Researcher: The target is an AraC-type DNA-binding protein from Caulobacter, possibly just one domain of it: MAQIELTAGPGANVMALIPAAPSQWEGLLPWQARRVRDYIDGDLAGRLSIRGAAAHAKLSPGYFSRRFRQSFGLTFSRFVARRRIEHAQAMMTKTSSSLCQIALACGFTDQAHFTRTFGDVTGSTPSKWRRMAALGHQVEVMGSC

The starting design is a 73-residue minibinder: SNVDIDKLLEPVSSPQARRTMKVFYNELRKAPPGQREEAKEDVRAAAEIMIEFKGLSDSDAAALRSAVEKIVA

Where does it sit?

Modeller: Binder helix 2 lies against target Trp25, Leu29 and Pro30. Helix 3 runs past target Arg34 and Arg37 to a patch where Phe72 and Phe79 adjoin Arg82 and Arg83. Nothing here is measured in a lab: the structures are predictions, and each effect is judged from the modelled interface. Each trial alters the incumbent, the best binder so far.

Researcher: The first trial is E38Q+A45Y+E69R. In helix 3, Glu38 grazes target Arg34 and Ala45 rests against it; Glu69 in helix 4 has no lasting contact. How would you characterise the effect?

Modeller: Favourable: predicted binding improves, and this becomes the incumbent. Gln38 settles against target Arg34, Tyr45 lies against target Arg37, and Arg69 stays clear. The pose shifts, giving up contacts with target Leu29 and Trp31 while binder Gln16 and Thr20 gain hydrogen bonds to the target's Ser71 backbone. Tyrosine's broad ring plausibly suits an arginine, but no substitution is isolated.

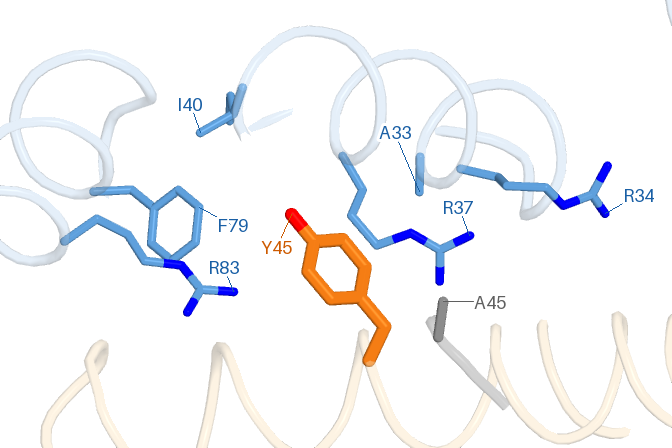
A45Y near target Arg34 and Arg37, with the old side chain gray, the new one orange and target residues blue. Here and below, any dashes link polar atoms that lie close in one sampled model; the discussion ignores those that don't recur across predictions.

Researcher: Is the binder improved by A46P+E48V? Both are in helix 3, where Ala46 brushes target Phe72 and Glu48 makes no regular contact.

Modeller: It appears not; predicted binding worsens sharply. No reliable pose emerges. Proline lacks the backbone NH a helix needs and valine is a poor helix former, so helix 3 may be distorted.

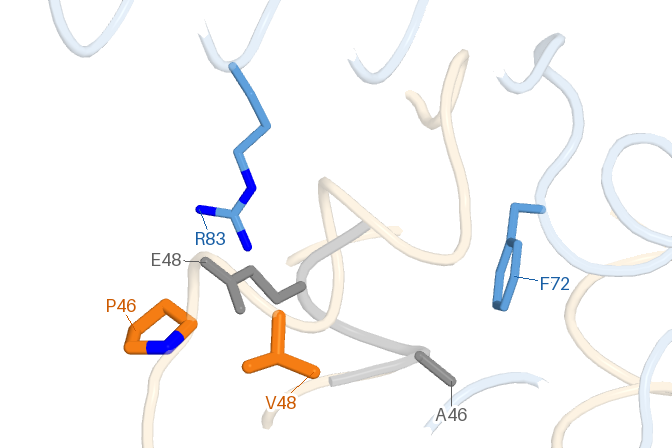
A46P+E48V on the incumbent's pose, with target Phe72 and Arg83.

Researcher: Any binding penalty from E41R+D42E? In helix 3, Glu41 skims target Arg37, while Asp42 touches target Pro30 and forms a salt bridge with Arg34.

Modeller: Yes, a large predicted penalty, with the binder's placement left uncertain. Arg41 would bring positive charge toward the target's arginines, and the longer Glu42 could misalign the salt bridge.

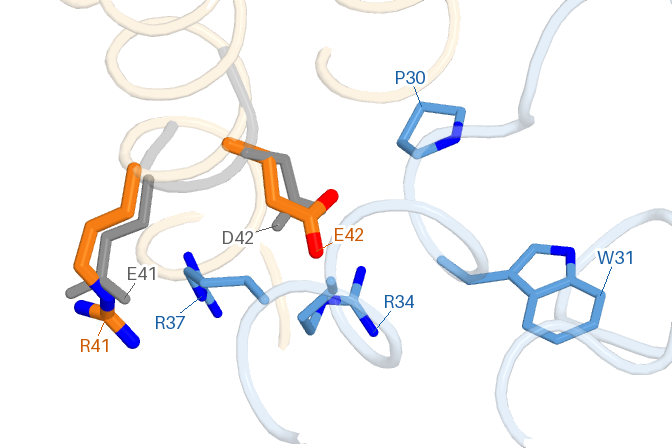
E41R+D42E on the incumbent's pose, with target Pro30, Arg34 and Arg37.

Researcher: Does F24E+M50L hurt or help? Phe24 in helix 2 covers target Pro30 and Ala33, and Met50 in helix 3 meets target Phe72.

Modeller: It is predicted to hurt badly, and no dependable complex forms. Glutamate would put a charge against a nonpolar surface, while branched leucine may fit less easily than flexible methionine.

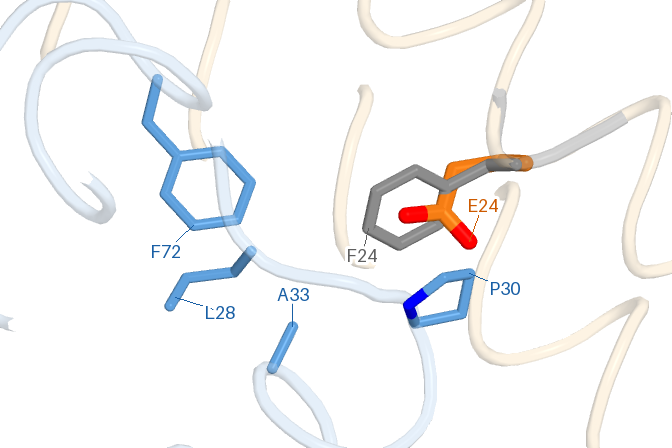
F24E on the incumbent's pose, with target Pro30 and Ala33.

Researcher: Is F24V+A46N+I49F an improvement? Phe24 sits on target Pro30 and Ala33, Ala46 just reaches target Phe72, and Ile49 in helix 3 nestles against target Phe72 and Phe79.

Modeller: No, a long step backward in the prediction, with no trustworthy pose. Valine may leave a gap, while the larger residues at 46 and 49 may crowd the target's aromatic patch.

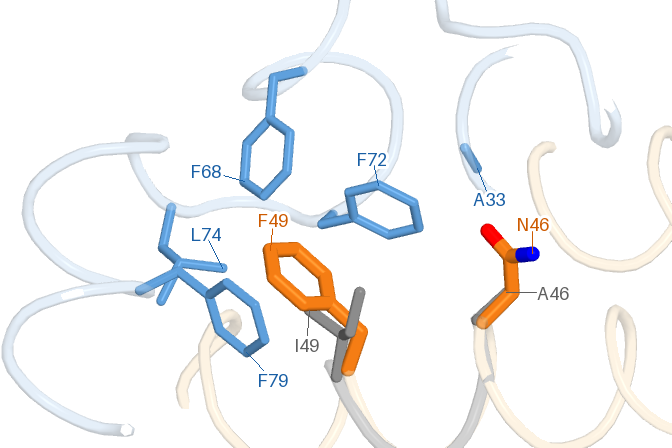
A46N+I49F on the incumbent's pose, with target Phe72 and Phe79.

Researcher: Evaluate F24M+E27V+F53Y. Phe24 and Glu27 in helix 2 share target Pro30. Phe53 in helix 3 contacts target Phe79, Arg82, Arg83 and Glu86, and its backbone hydrogen-bonds to Arg82.

Modeller: It probably falls far short of the incumbent; the model cannot place it confidently. Methionine keeps position 24 nonpolar and tyrosine keeps a ring at 53, so exact shape may matter, though Val27 could equally be responsible.

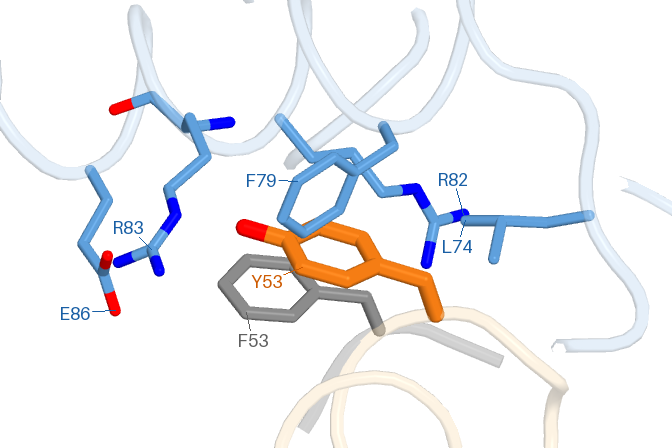
F53Y on the incumbent's pose, with target Phe79, Arg82, Arg83 and Glu86.

Researcher: What is the effect of V23Y+Q38Y+Y45M? Val23 in helix 2 fits against target Pro22 and Trp25, Gln38 against target Arg34, and Tyr45 against target Arg37.

Modeller: Very unfavourable: predicted binding suffers, and the pose is unresolved. Tyrosine may be too bulky for valine's niche, and methionine offers the target's arginine no flat ring.

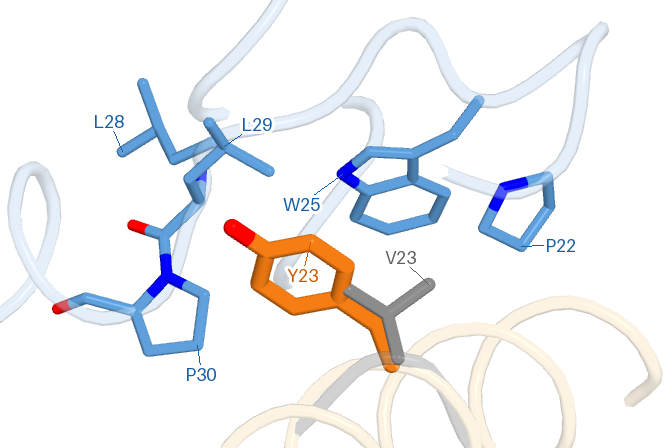
V23Y on the incumbent's pose, with target Pro22 and Trp25.

Researcher: Does Q16L+A46E improve the binder? Gln16 in helix 2 hydrogen-bonds to the target's Ser71 backbone and touches Phe72, which binder Ala46 also grazes.

Modeller: It appears not; modelled binding is much worse, with no settled arrangement. Leucine's side chain cannot make that hydrogen bond, and Glu46 would put a charge beside an aromatic ring.

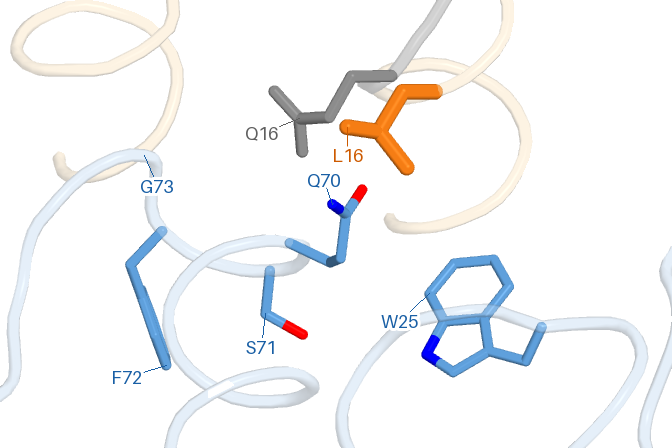
Q16L with target Gln70, Ser71 and Phe72.

Researcher: Is there a penalty for R19M+V23L+Q38D? Arg19 in helix 2 brushes target Trp25, Val23 meets target Pro22 and Trp25, and Gln38 leans on target Arg34.

Modeller: Yes, a heavy one is predicted, and the docking is uncertain. Leucine may not match valine's shape. Aspartate might seem suited to an arginine, but it is short and favours helices less than glutamine.

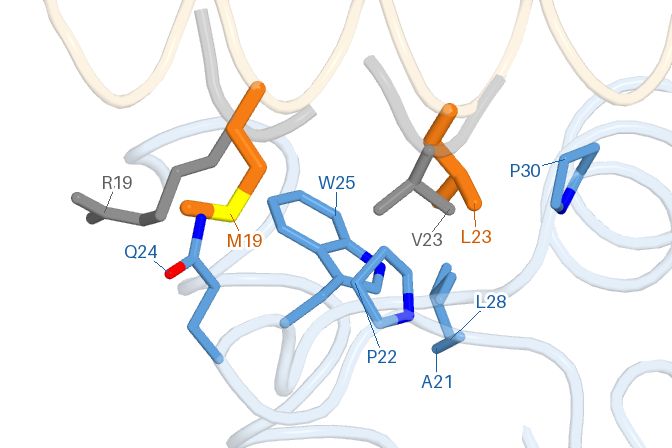
R19M+V23L with target Pro22, Gln24 and Trp25.

Researcher: Say whether I5V+K54R hurts or helps. Ile5 in helix 1 makes no steady contact, and Lys54, in the loop after helix 3, rests on target Gly73.

Modeller: It helps predicted binding, and this variant becomes the incumbent. Val5 stays off the target and Arg54 still rests on Gly73, so these contacts explain neither the gain nor which substitution supplies it.

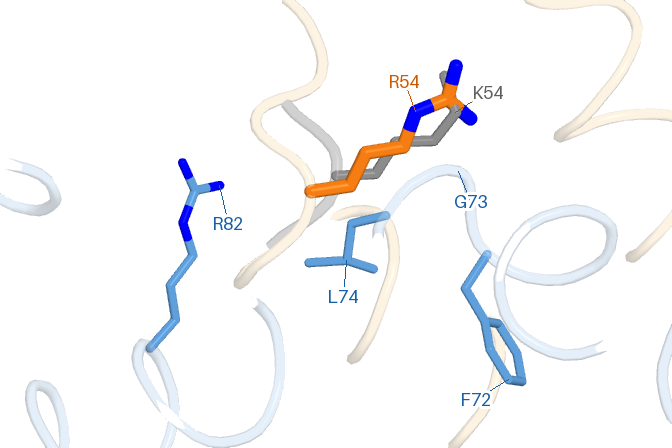
K54R with target Gly73, Leu74 and Arg82.

Researcher: Would V23S+Y45R improve on that? Val23 contacts target Pro22 and Trp25, and Tyr45 contacts target Arg37.

Modeller: No, it is predicted to be a major step backward, without a credible pose. Serine gives up nonpolar surface, and Arg45 would face another positive charge.

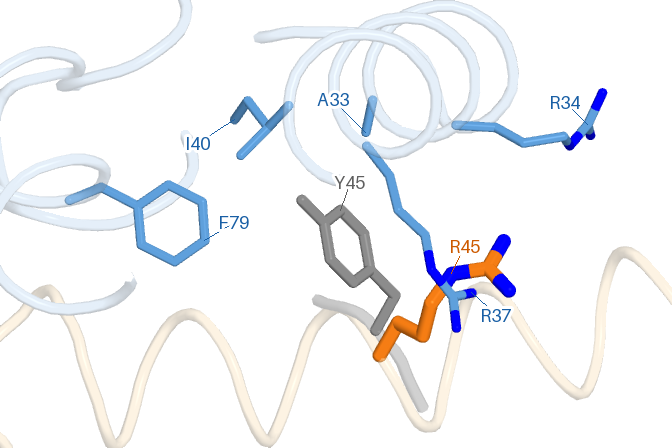
Y45R on the incumbent's pose, with target Arg34 and Arg37.

Researcher: How does R19Y+R54T compare? Arg19 now hydrogen-bonds to the target's Gln24 backbone, and Arg54 lies on target Gly73.

Modeller: It probably underperforms the incumbent by a wide margin. Tyr19 trades the hydrogen bond for contact with target Trp25, while Thr54 still reaches Gly73. Binder Glu41 loses the salt bridge to target Arg37 that it makes in the incumbent, and binder Val23 leaves target Pro22. The lost polar anchors may account for the drop.

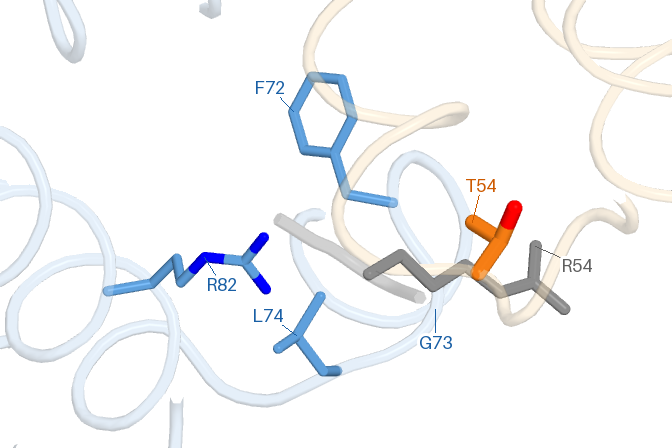
R54T with target Phe72, Gly73 and Leu74.

Researcher: Characterise D42N+A46L+R54N. Asp42 touches target Pro30 and pairs with Arg34, Ala46 skims target Phe72, and Arg54 meets target Gly73.

Modeller: Strongly unfavourable for predicted binding. The binder adopts a different pose, with Asn42 at target Pro22 and Trp25, Leu46 at target Trp25 and Ser71, and Asn54 just reaching target Arg37 and Arg83. Removing the salt bridge and enlarging position 46 may undermine the earlier arrangement.

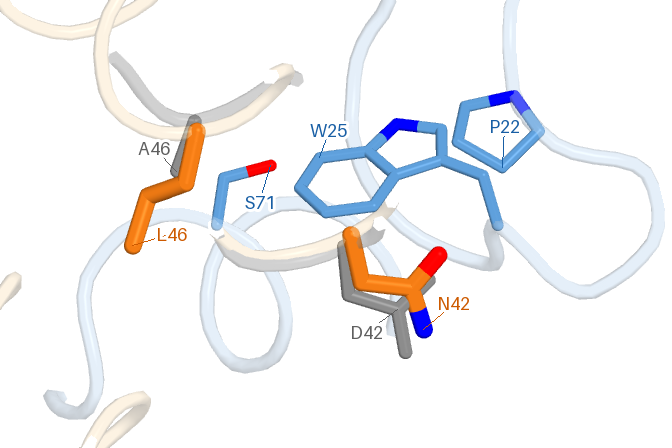
D42N+A46L with target Pro22, Trp25 and Ser71, the old binder laid onto the new pose.

Researcher: Is the binder improved by F24V+E27F+F53Q? Phe24 and Glu27 flank target Pro30, and Phe53 spans target Phe79, Arg82, Arg83 and Glu86.

Modeller: It appears not; predicted binding falls steeply and no pose is convincing. Both interface phenylalanines are gone, and a new one at 27 apparently cannot compensate.

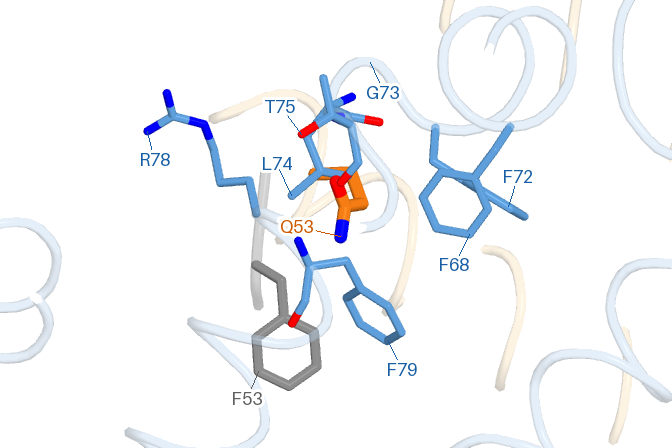
F53Q on the incumbent's pose, with target Phe72, Leu74 and Phe79.

Researcher: Any penalty from Q35K+Y45L+F53L? Gln35 is in a loop without lasting contact, Tyr45 lies on target Arg37, and Phe53 occupies the patch around target Phe79.

Modeller: Yes, a large predicted penalty. Lys35 stays clear, and Leu45 touches target Ala33, Arg34 and Arg37. Leu53 reaches target Leu74, Phe79 and Arg82 but loses Arg83, Glu86 and the backbone hydrogen bond. Binder Glu41 loses its salt bridge, and binder Glu52 nears the like-charged target Glu86. Rings may suit these arginine-lined surfaces better than leucines do.

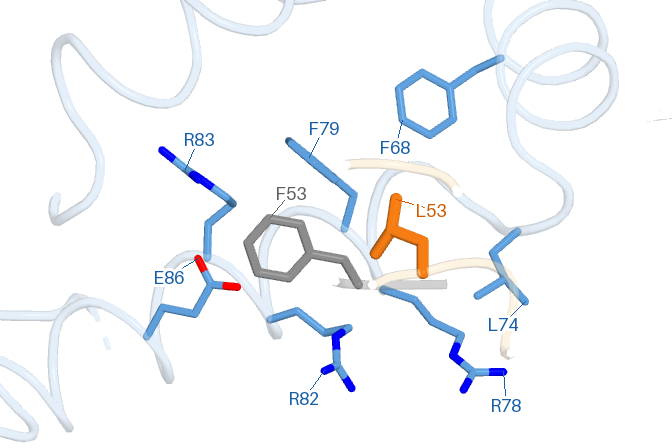
F53L with target Leu74, Phe79, Arg82 and Arg83.

Researcher: Does Q16N+F53S hurt or help? Gln16 hydrogen-bonds to the target backbone at Gln70 and Ser71, and Phe53 sits against target Phe79, Arg82, Arg83 and Glu86.

Modeller: It hurts considerably in the model. Asn16 only grazes its partners, probably because it is a carbon shorter, and Ser53 touches just target Leu74. Like charges also approach: binder Glu52 to target Glu86, and binder Arg54 to target Arg82.

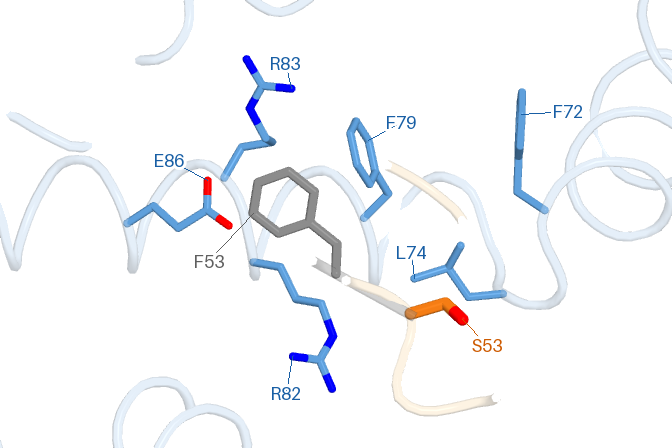
F53S with target Leu74, Phe79, Arg82 and Arg83.

Researcher: Is Q16G+K30M+Q38N predicted to be an improvement? Gln16 bonds to the target backbone at Gln70 and Ser71, Lys30 in helix 2 brushes target Ala20, and Gln38 rests on target Arg34.

Modeller: No, a big step backward. Gly16 and Met30 make no lasting contact, and Asn38 hardly reaches Arg34. Binder Asp42 leaves target Pro30 and takes over the Arg37 salt bridge from binder Glu41, while binder Phe53 slips off target Arg83. Shortening both glutamines may let the interface slide.

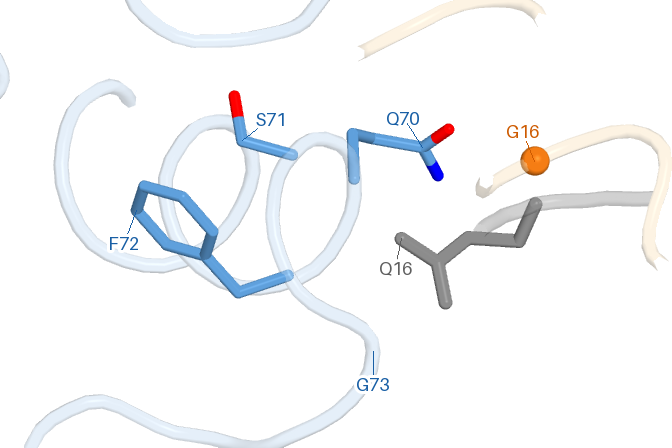
Q16G with target Gln70, Ser71 and Phe72.

Researcher: Evaluate Q16Y+F53K. Gln16 holds the target backbone at Gln70 and Ser71, and Phe53 lies among target Phe79, Arg82, Arg83 and Glu86.

Modeller: It probably performs far below the incumbent, with no reliable placement. Tyrosine is unlikely to reproduce the amide's hydrogen bonds, and lysine would bring positive charge beside the target's arginines.

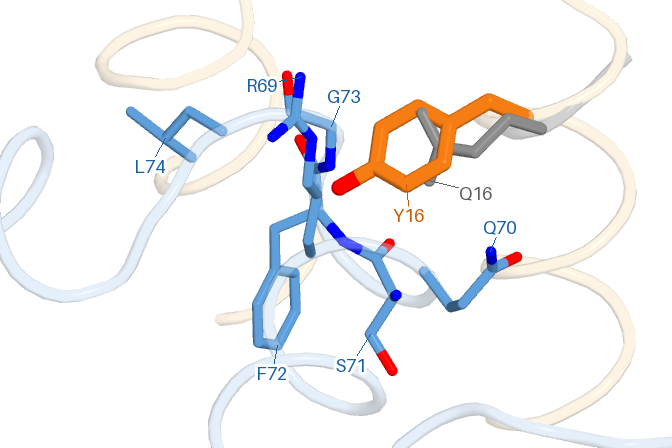
Q16Y on the incumbent's pose, with target Gln70, Ser71 and Phe72.

Researcher: Which design is best overall?

Modeller: The one carrying I5V+E38Q+A45Y+K54R+E69R, predicted to bind far better than the start, with a confidently modelled interface: SNVDVDKLLEPVSSPQARRTMKVFYNELRKAPPGQREQAKEDVRYAAEIMIEFRGLSDSDAAALRSAVRKIVA

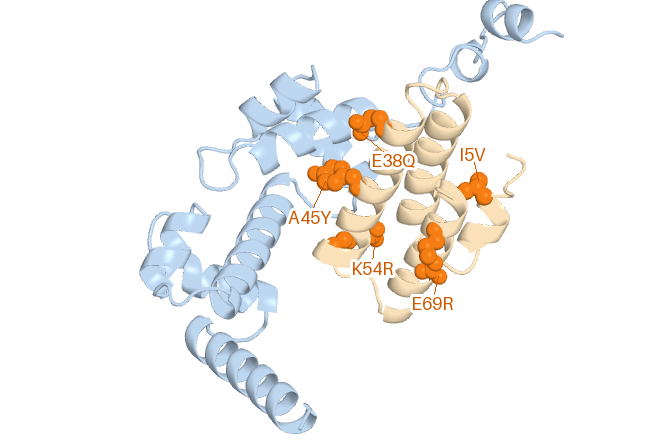
The final complex, with the target pale blue, the binder pale orange and side chains that differ from the start as orange spheres.

Researcher: What does this target want from a binder?

Modeller: Every trial combines substitutions, so single-position preferences are inferences. The predictions favour nonpolar side chains of particular shapes: binder Val23 against target Pro22 and Trp25, Phe24 against target Pro30 and Ala33, Ile49 and Met50 against target Phe72, and Phe53 between target Phe79 and the neighbouring arginines. Position 46 seems best left as alanine.

Along target Arg34 and Arg37, they favour acids at binder positions 41 and 42, glutamine at 38 and a tyrosine ring at 45. Binder Gln16, Arg19 and Thr20 supply hydrogen bonds to the target's backbone, and Arg54 covers target Gly73.

They disfavour positive charge at 41, 45 or 53, acids at 24 or 46, proline within helix 3, and changing the reach of Gln16 or Gln38. Even conservative replacements of Phe24 or Phe53 appear only in designs predicted to bind much worse.